Scientist: The target is a SUF system FeS assembly protein from Deinococcus: MLPEALARQIITDHSQHPRGRGEIAGVPHATRENPGCGDQVTVWARVEGGRLLEVRFTGRGCAISQASASLMTQALAGKGLEEARALAARYRAMVMGEAPPDPALGDLVALGGVSRLHARRKCALLAWQALEAALAGPHE

The starting binder is a nanobody: QVQLQESGGGLVQPGGSLRLSCAASGTIYGLAFMGWYRQAPGKERELVASILSSGSTIYAESVEGRFTISRDNVKNTLYLQMNSLKPEDTAMYYCRDYITESWGQGTQVTVSS

The predicted pose of the binder on its target:
């Protein structure tokens, strides 16, 4: 597990300088909200040949929701769909406190401390839920 | 167990350059999350630079633009290129593996005329 100070620096960096912010024309997208925190995230997913070639997001919210979305786009770009779903499942297990942080998650391990912040788990999962919805079929 | 051995320190004049190396052995996850720290006499150990799994880097404000952290996963070695050295850069420099929370024994850098 990363030192708390380093994890906070990573979260701050991704929330203030998001990777993959923007839209993608003509591809599946979905929006998810967390009304309790005022978070809103829309995720676009470009899939070709069974690969998630590009993921982008827009939205607003707390640093955890924005950093999670940014880290997601970085982690999943170019992955096969099966690999992407496996990584998403591993990330969810870490956030829910069902598994320890795993270095296979790459920089996503910065969000490992969220498992101890039960109120923030929804924030950390929001973008990933939007991605699941986008991959499941046409939405808004 | 991870073992970290720093080298490349020495005495250098202000404005000079040094390249520090940290040879790693026994790593479980390679050099995925690594950092350089330094400690001047009478001061606490402070972060100098970190490199993350993605390759993203983080620098202390005092060294940004002058120092560059990098890694070579084939040689299992972490580097710190230190340019435009100043007397305030004088310290013992330590390599750290964040995954195992391991430290090297340090290499001394002294910047003096």
């Amino acid at each position: 597990m990363l030192p708390e100070a380093l994890a906070r620096q990573i979260i701050t960096d991704h929330s203030q300088h998001p990777r993959g912010r923007g839209e993608i024309a003509g591809v599946p997208h979905a929006t998810r909200e967390n009304p309790g925190c005022g978070d809103q995230v829309t995720v676009w997913a470009r899939v070709e040949g069974g690969r998630l070639l590009e993921v982008r997001f827009t939205g607003r919210g707390c640093a955890i929701s924005q950093a999670s979305a940014s880290l997601m786009t970085q982690a999943l770009a170019g992955k096969g769909l099966e690999e992407a779903r496996a990584l998403a499942a591993r990330y969810r297990a870490m956030v829910m406190g069902e598994a320890p942080p795993d270095p296979a998650l790459g920089d996503l391990v910065a969000l490992g401390g969220v498992s101890r912040l039960h109120a923030r788990r929804k924030c950390a999962l929001l973008a990933w839920q939007a991605l699941e919805a986008a991959l499941a079929g046409p939405h808004e | 167990q991870v073992q970290l051995q720093e080298s490349g320190g020495g005495l250098v004049q202000p404005g000079g350059s040094l390249r520090l190396s940290c040879a790693a052995s026994g790593t479980i996850y390679g050099l995925a999350f690594m950092g350089w720290y330094r400690q001047a006499p009478g001061k606490e150990r402070e972060l100098v630079a970190s490199i993350l799994s993605s390759g993203s880097t983080i620098y202390a404000e005092s060294v940004e633009g002058r120092f560059t952290i990098s890694r070579d996963n084939v040689k299992n070695t972490l580097y710190l290129q230190m340019n435009s050295l100043k007397p305030e850069d004088t310290a013992m420099y330590y390599c750290r593996d964040y995954i195992t929370e391991s430290w090297g024994q340090g290499t001394q850098v002294t910047v003096s005329s």

Where do they meet?

Colleague: The site combines the target's N-terminal residues Leu2 and Pro3, its helical Leu6, Gln9 and Ile10, and a later stretch holding Pro103, Gly106, Asp107 and Val109. Numbering is sequential along each chain, with no antibody scheme. All structures and binding changes here are computed rather than measured.

Scientist: Call the best design so far the template. For the first step, does S54N push affinity up or down?

Colleague: Far down, the prediction says. In CDR2, Ser54 hydrogen-bonds to target Asp107 through both backbone and side chain. With asparagine, the binder has no reliable placement, perhaps because the longer amide cannot reproduce that geometry. The starting design remains the template.

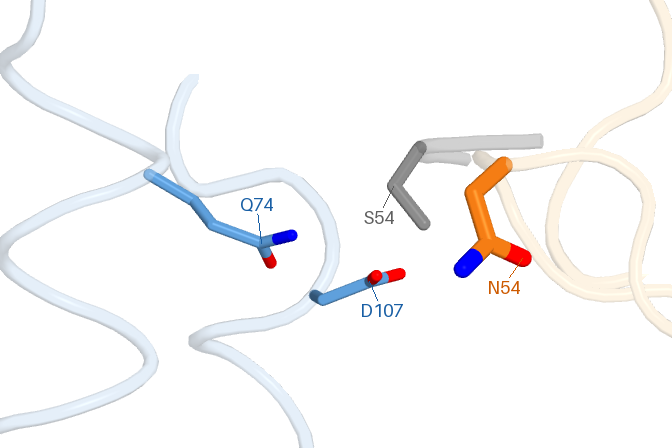
S54N near target Gln74 and Asp107, with the old side chain gray, the new one orange and target residues blue. Dashes in these pictures mark polar contacts in a single prediction; the text counts only contacts that most of the models share.

Scientist: Is complex formation favoured or disfavoured by F33Y/S50A/S53R/E101Q?

Colleague: Strongly disfavoured, as modelled, so the template stands. Binder Phe33 rests against target Leu2, Gly106, Asp107 and Val109, and binder Ser53 against Gly106. The binder's Ser50 and Glu101 only graze target Leu6 and Met1, respectively. The variant has no dependable bound structure. Tyrosine or arginine may crowd the Gly106 region, but no mutation is isolated.

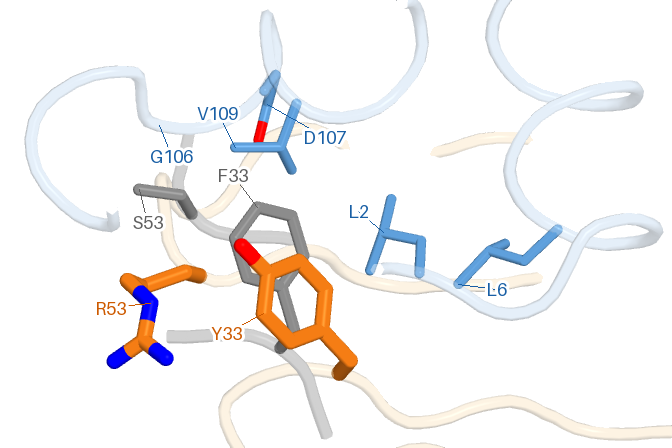
F33Y/S53R with target Leu2, Leu6, Gly106, Asp107 and Val109.

Scientist: How would you describe the impact of Y29S/F33Y/S56I/I99Y on binding?

Colleague: Very negative, by prediction, and none is kept. Binder Tyr29 and Ile99 both lean on target Pro103, while binder Ser56 skims target Arg19, Gln74 and Asp107. Altering them along with Phe33 could disturb packing across that stretch, though the resulting complex is too uncertain to tell.

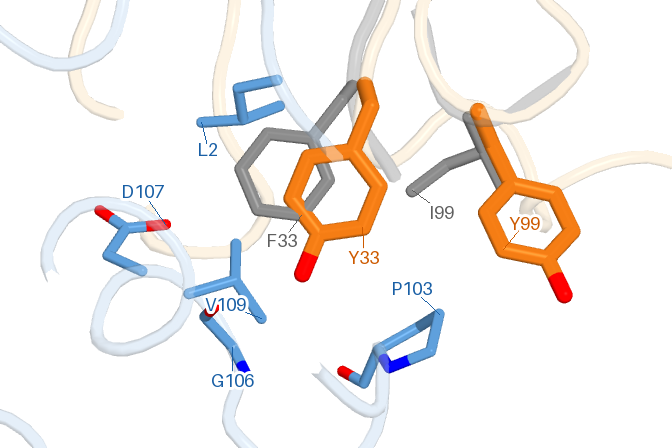
F33Y/I99Y overlaid on the template's pose, with target Leu2, Pro103, Gly106, Asp107 and Val109.

Scientist: Does F33L undermine what the template already does well?

Colleague: No, it builds on it in the prediction and gives a new template. This CDR1 leucine only brushes target Met1, Leu2, Asp107 and Val109, where phenylalanine packs more closely. Lighter contact doesn't itself explain a gain, although a smaller hydrophobic residue might let its neighbours settle better.

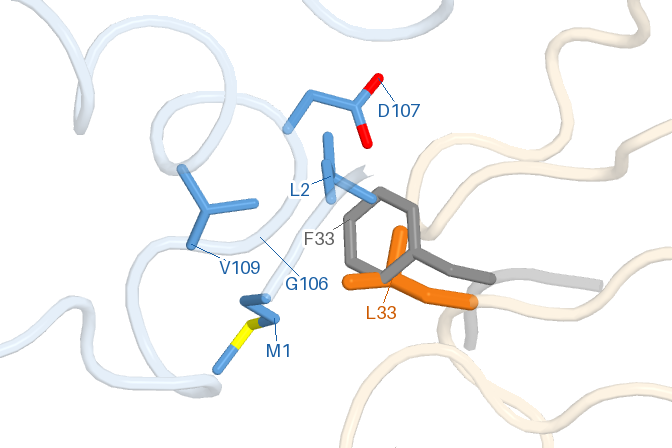
F33L with target Met1, Leu2, Gly106, Asp107 and Val109.

Scientist: Tell me what L33K/L52Y/S53T/I58Y does to affinity.

Colleague: It lowers predicted affinity sharply, leaving the template unchanged. Binder Leu52 lies against target Ile10 and Asp107, and binder Ile58 lightly meets the Leu6 helix. No convincing complex emerges afterwards. Extra bulk across CDR2 could be responsible, as could a charged lysine near the target's nonpolar Leu2 and Val109.

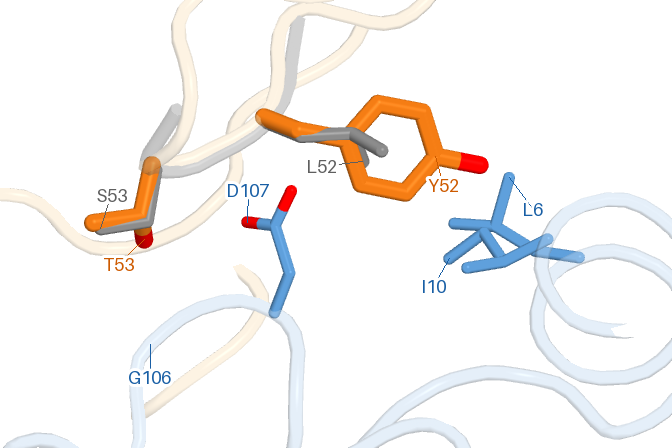
L52Y/S53T overlaid on the template's pose, with target Leu6, Ile10, Gly106 and Asp107.

Scientist: Is binding lost with Y29F/L33D/S50T/R96I?

Colleague: Yes, computed binding declines steeply, and the set is dropped. In the template, Tyr29 meets target Pro103, Ser50 now sits against target Leu6, and Arg96 just reaches target Pro3. The variant's placement is unresolved. An aspartate at 33 might repel target Asp107, but the other mutations could matter too.

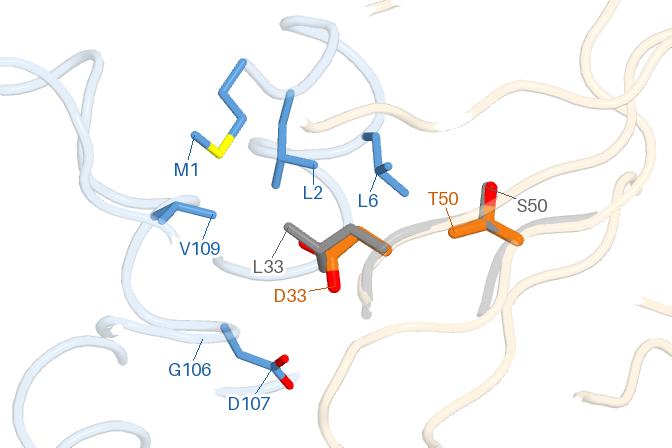
L33D/S50T overlaid on the template's pose, with target Met1, Leu2, Leu6, Gly106, Asp107 and Val109.

Scientist: I'd welcome your opinion on whether S53N moves affinity up or down.

Colleague: Down a long way, as computed, so serine stays. Binder Ser53 nestles against target Gly106 and makes a backbone hydrogen bond to Asp107. Asparagine yields no trustworthy arrangement. Glycine lacks a side chain and allows a close approach, which probably leaves little room for an amide.

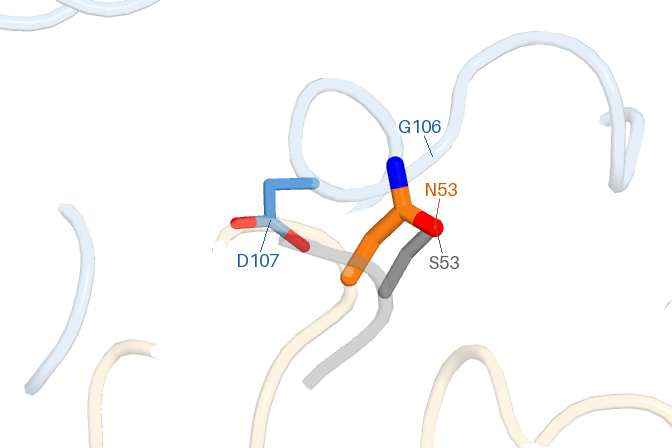
S53N with target Gly106 and Asp107.

Scientist: Does L33Y favour or disfavour the complex?

Colleague: It heavily disfavours the predicted complex, and Leu33 remains. Leucine's light contacts around target Leu2 and Val109 give way to no settled binding mode. Since phenylalanine does fit here, tyrosine's hydroxyl may be the difficulty, adding length and a polar group that is costly to bury.

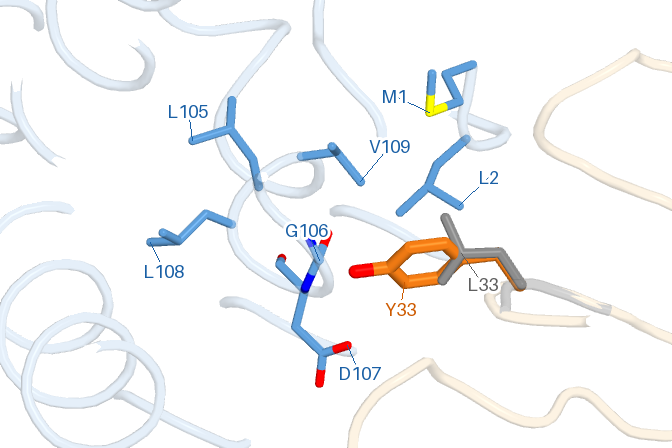
L33Y overlaid on the template's pose, with target Met1, Leu2, Gly106, Asp107 and Val109.

Scientist: What is the impact of A32L/S53A/I58F/I99F?

Colleague: Positive, the model suggests, and this becomes the template. Binder Phe58 lies across target Leu6, Gln9, Ile10 and Asp13, a helix face that isoleucine only grazes. Binder Leu32 gains contact with target Pro103, and Phe99 in CDR3 adds target Met1 and Asp102 while keeping Pro103. Binder Ala53 preserves the Gly106 contact and the backbone bond to Asp107, which needs no hydroxyl. Broader packing plausibly helps, but no single mutation can take the credit.

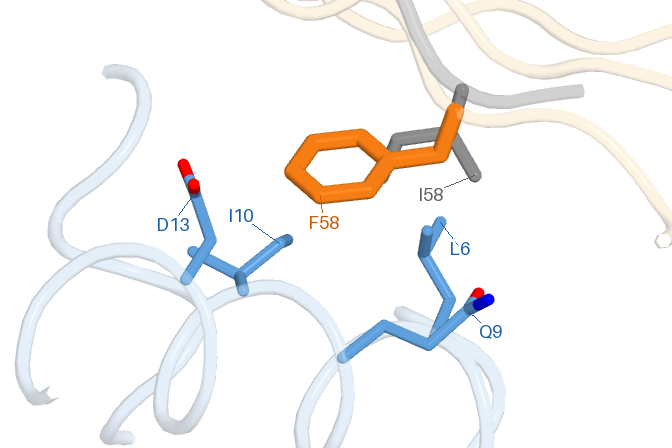
I58F with target Leu6, Gln9, Ile10 and Asp13.

Scientist: Does L32A/L33F/A53S/F58I undermine the template or build on it?

Colleague: It badly undermines predicted binding and is discarded. Binder Ile58 keeps target Leu6 and Gln9 but gives up Ile10 and Asp13, and binder Ala32 loses Pro103. Binder Phe33 presses more closely on Leu2, Gly106 and Val109, while Ser53 matches alanine's contacts. Elsewhere, binder Phe99 loses target Asp102, and binder Glu101 loses a hydrogen bond to target Met1's backbone. Reduced helix coverage is one possible cause among several.

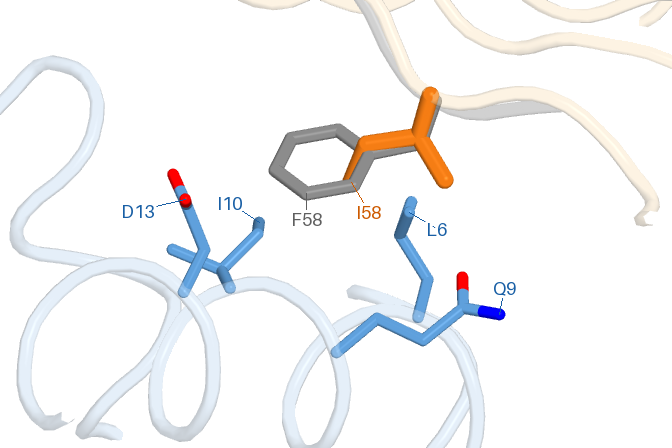
F58I with target Leu6, Gln9, Ile10 and Asp13.

Scientist: What does Y29W/S54R/F58K/Y98L do to affinity?

Colleague: It greatly lowers the expected affinity, so the template holds. These mutations alter the binder's partners for target Pro103, Asp107 and the helix, and remove the Tyr98 ring from target Leu2, Pro3 and Leu6. Without a credible structure, their effects cannot be separated.

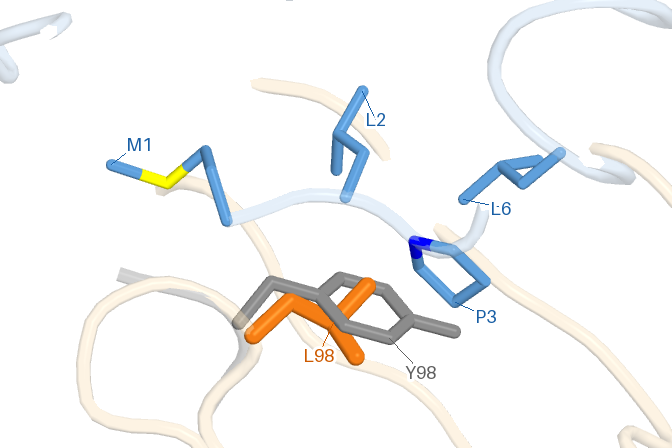
Y98L overlaid on the template's pose, with target Met1, Leu2, Pro3 and Leu6.

Scientist: Is binding lost with Y98F?

Colleague: No, a gain is predicted, and Phe98 joins the template. Either ring at this CDR3 position covers target Leu2, Pro3 and Leu6, so the contacts don't show why. That nonpolar patch may simply prefer a ring without a hydroxyl.

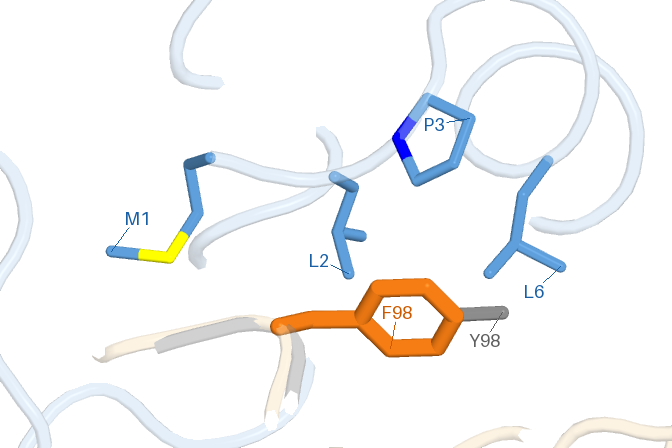
Y98F with target Met1, Leu2, Pro3 and Leu6.

Scientist: Does L32A/F99I push affinity up or down?

Colleague: Up, as modelled, and both reversions carry forward. Binder Ala32 no longer holds target Pro103, while binder Ile99 keeps it but releases Met1 and Asp102. Losing contacts doesn't explain the improvement. It does suggest that the bulkier pair is dispensable, and that the earlier gain owes more to S53A/I58F.

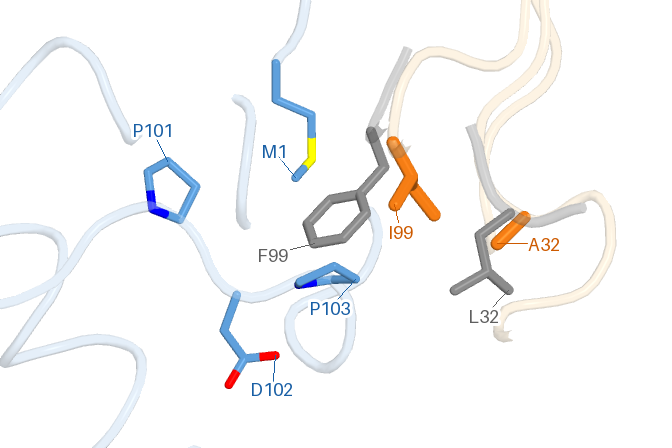
L32A/F99I with target Met1, Pro101, Asp102 and Pro103.

Scientist: Is complex formation favoured or disfavoured by F58K?

Colleague: Strongly disfavoured in the prediction, so Phe58 stays. Of the ring's target partners, Leu6, Gln9, Ile10 and Asp13, lysine retains only Leu6. The binder's framework Leu47 also loses its contact with Leu6. A flexible, charged chain seems a poor substitute for a broad ring, even with acidic Asp13 nearby.

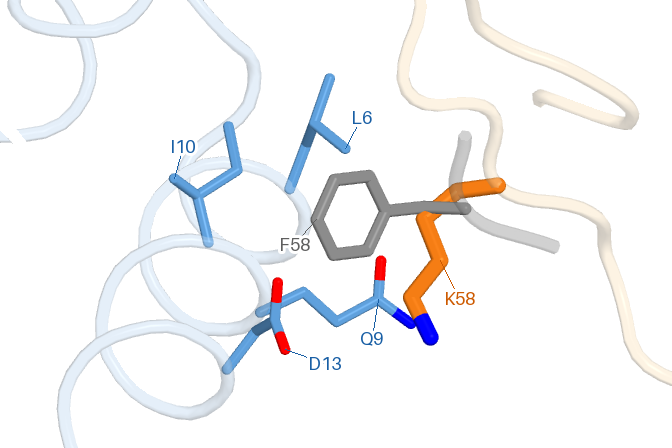
F58K with target Leu6, Gln9, Ile10 and Asp13.

Scientist: How would you describe the impact of S54E?

Colleague: Very negative for computed binding, and serine is retained. Glutamate keeps the backbone bond to target Asp107 but loses the side-chain one, and brings negative charge close to target Asp13 and Asp107. Binder Ala53 also comes away from Gly106. There are gains: Glu54 forms a salt bridge with target Arg19, binder Ser56 hydrogen-bonds to that arginine, and binder Tyr29 and Leu33 pack against target Ala104 and Leu2, respectively. Repulsion and the disturbed fit apparently outweigh them.

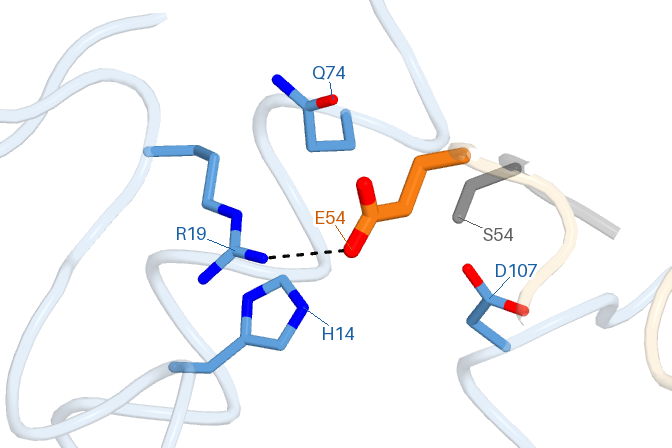
S54E with target His14, Arg19, Gln74 and Asp107.

Scientist: Which design comes out best overall?

Colleague: The one carrying F33L/S53A/I58F/Y98F, which has a confidently modelled interface and is predicted to bind far better than the start: QVQLQESGGGLVQPGGSLRLSCAASGTIYGLALMGWYRQAPGKERELVASILASGSTFYAESVEGRFTISRDNVKNTLYLQMNSLKPEDTAMYYCRDFITESWGQGTQVTVSS

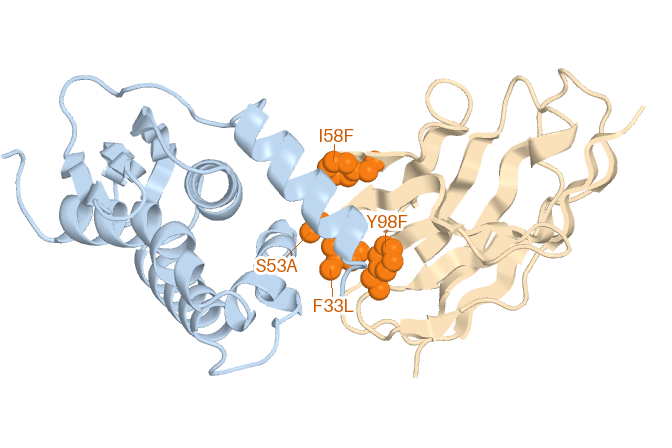
The final complex, with the target pale blue, the binder pale orange and side chains that differ from the start as orange spheres.

Scientist: So what does this target want from a binder?

Colleague: The predictions favour nonpolar rings at binder positions 58 and 98, covering the target's Leu6 helix and its Leu2–Pro3 patch. Binder Leu47, Ser50 and Leu52 add to the helix packing, while Tyr29 and Ile99 meet target Pro103. Near target Gly106 and Asp107, they favour small residues: alanine or serine at 53, and a hydrogen-bonding serine at 54. At 33, leucine does better than either ring tried.

They argue against tyrosine at 33, asparagine at 53 or 54, glutamate at 54 and lysine at 58. They also prefer Ala32 with Ile99 to the bulkier pair, despite the smaller reach.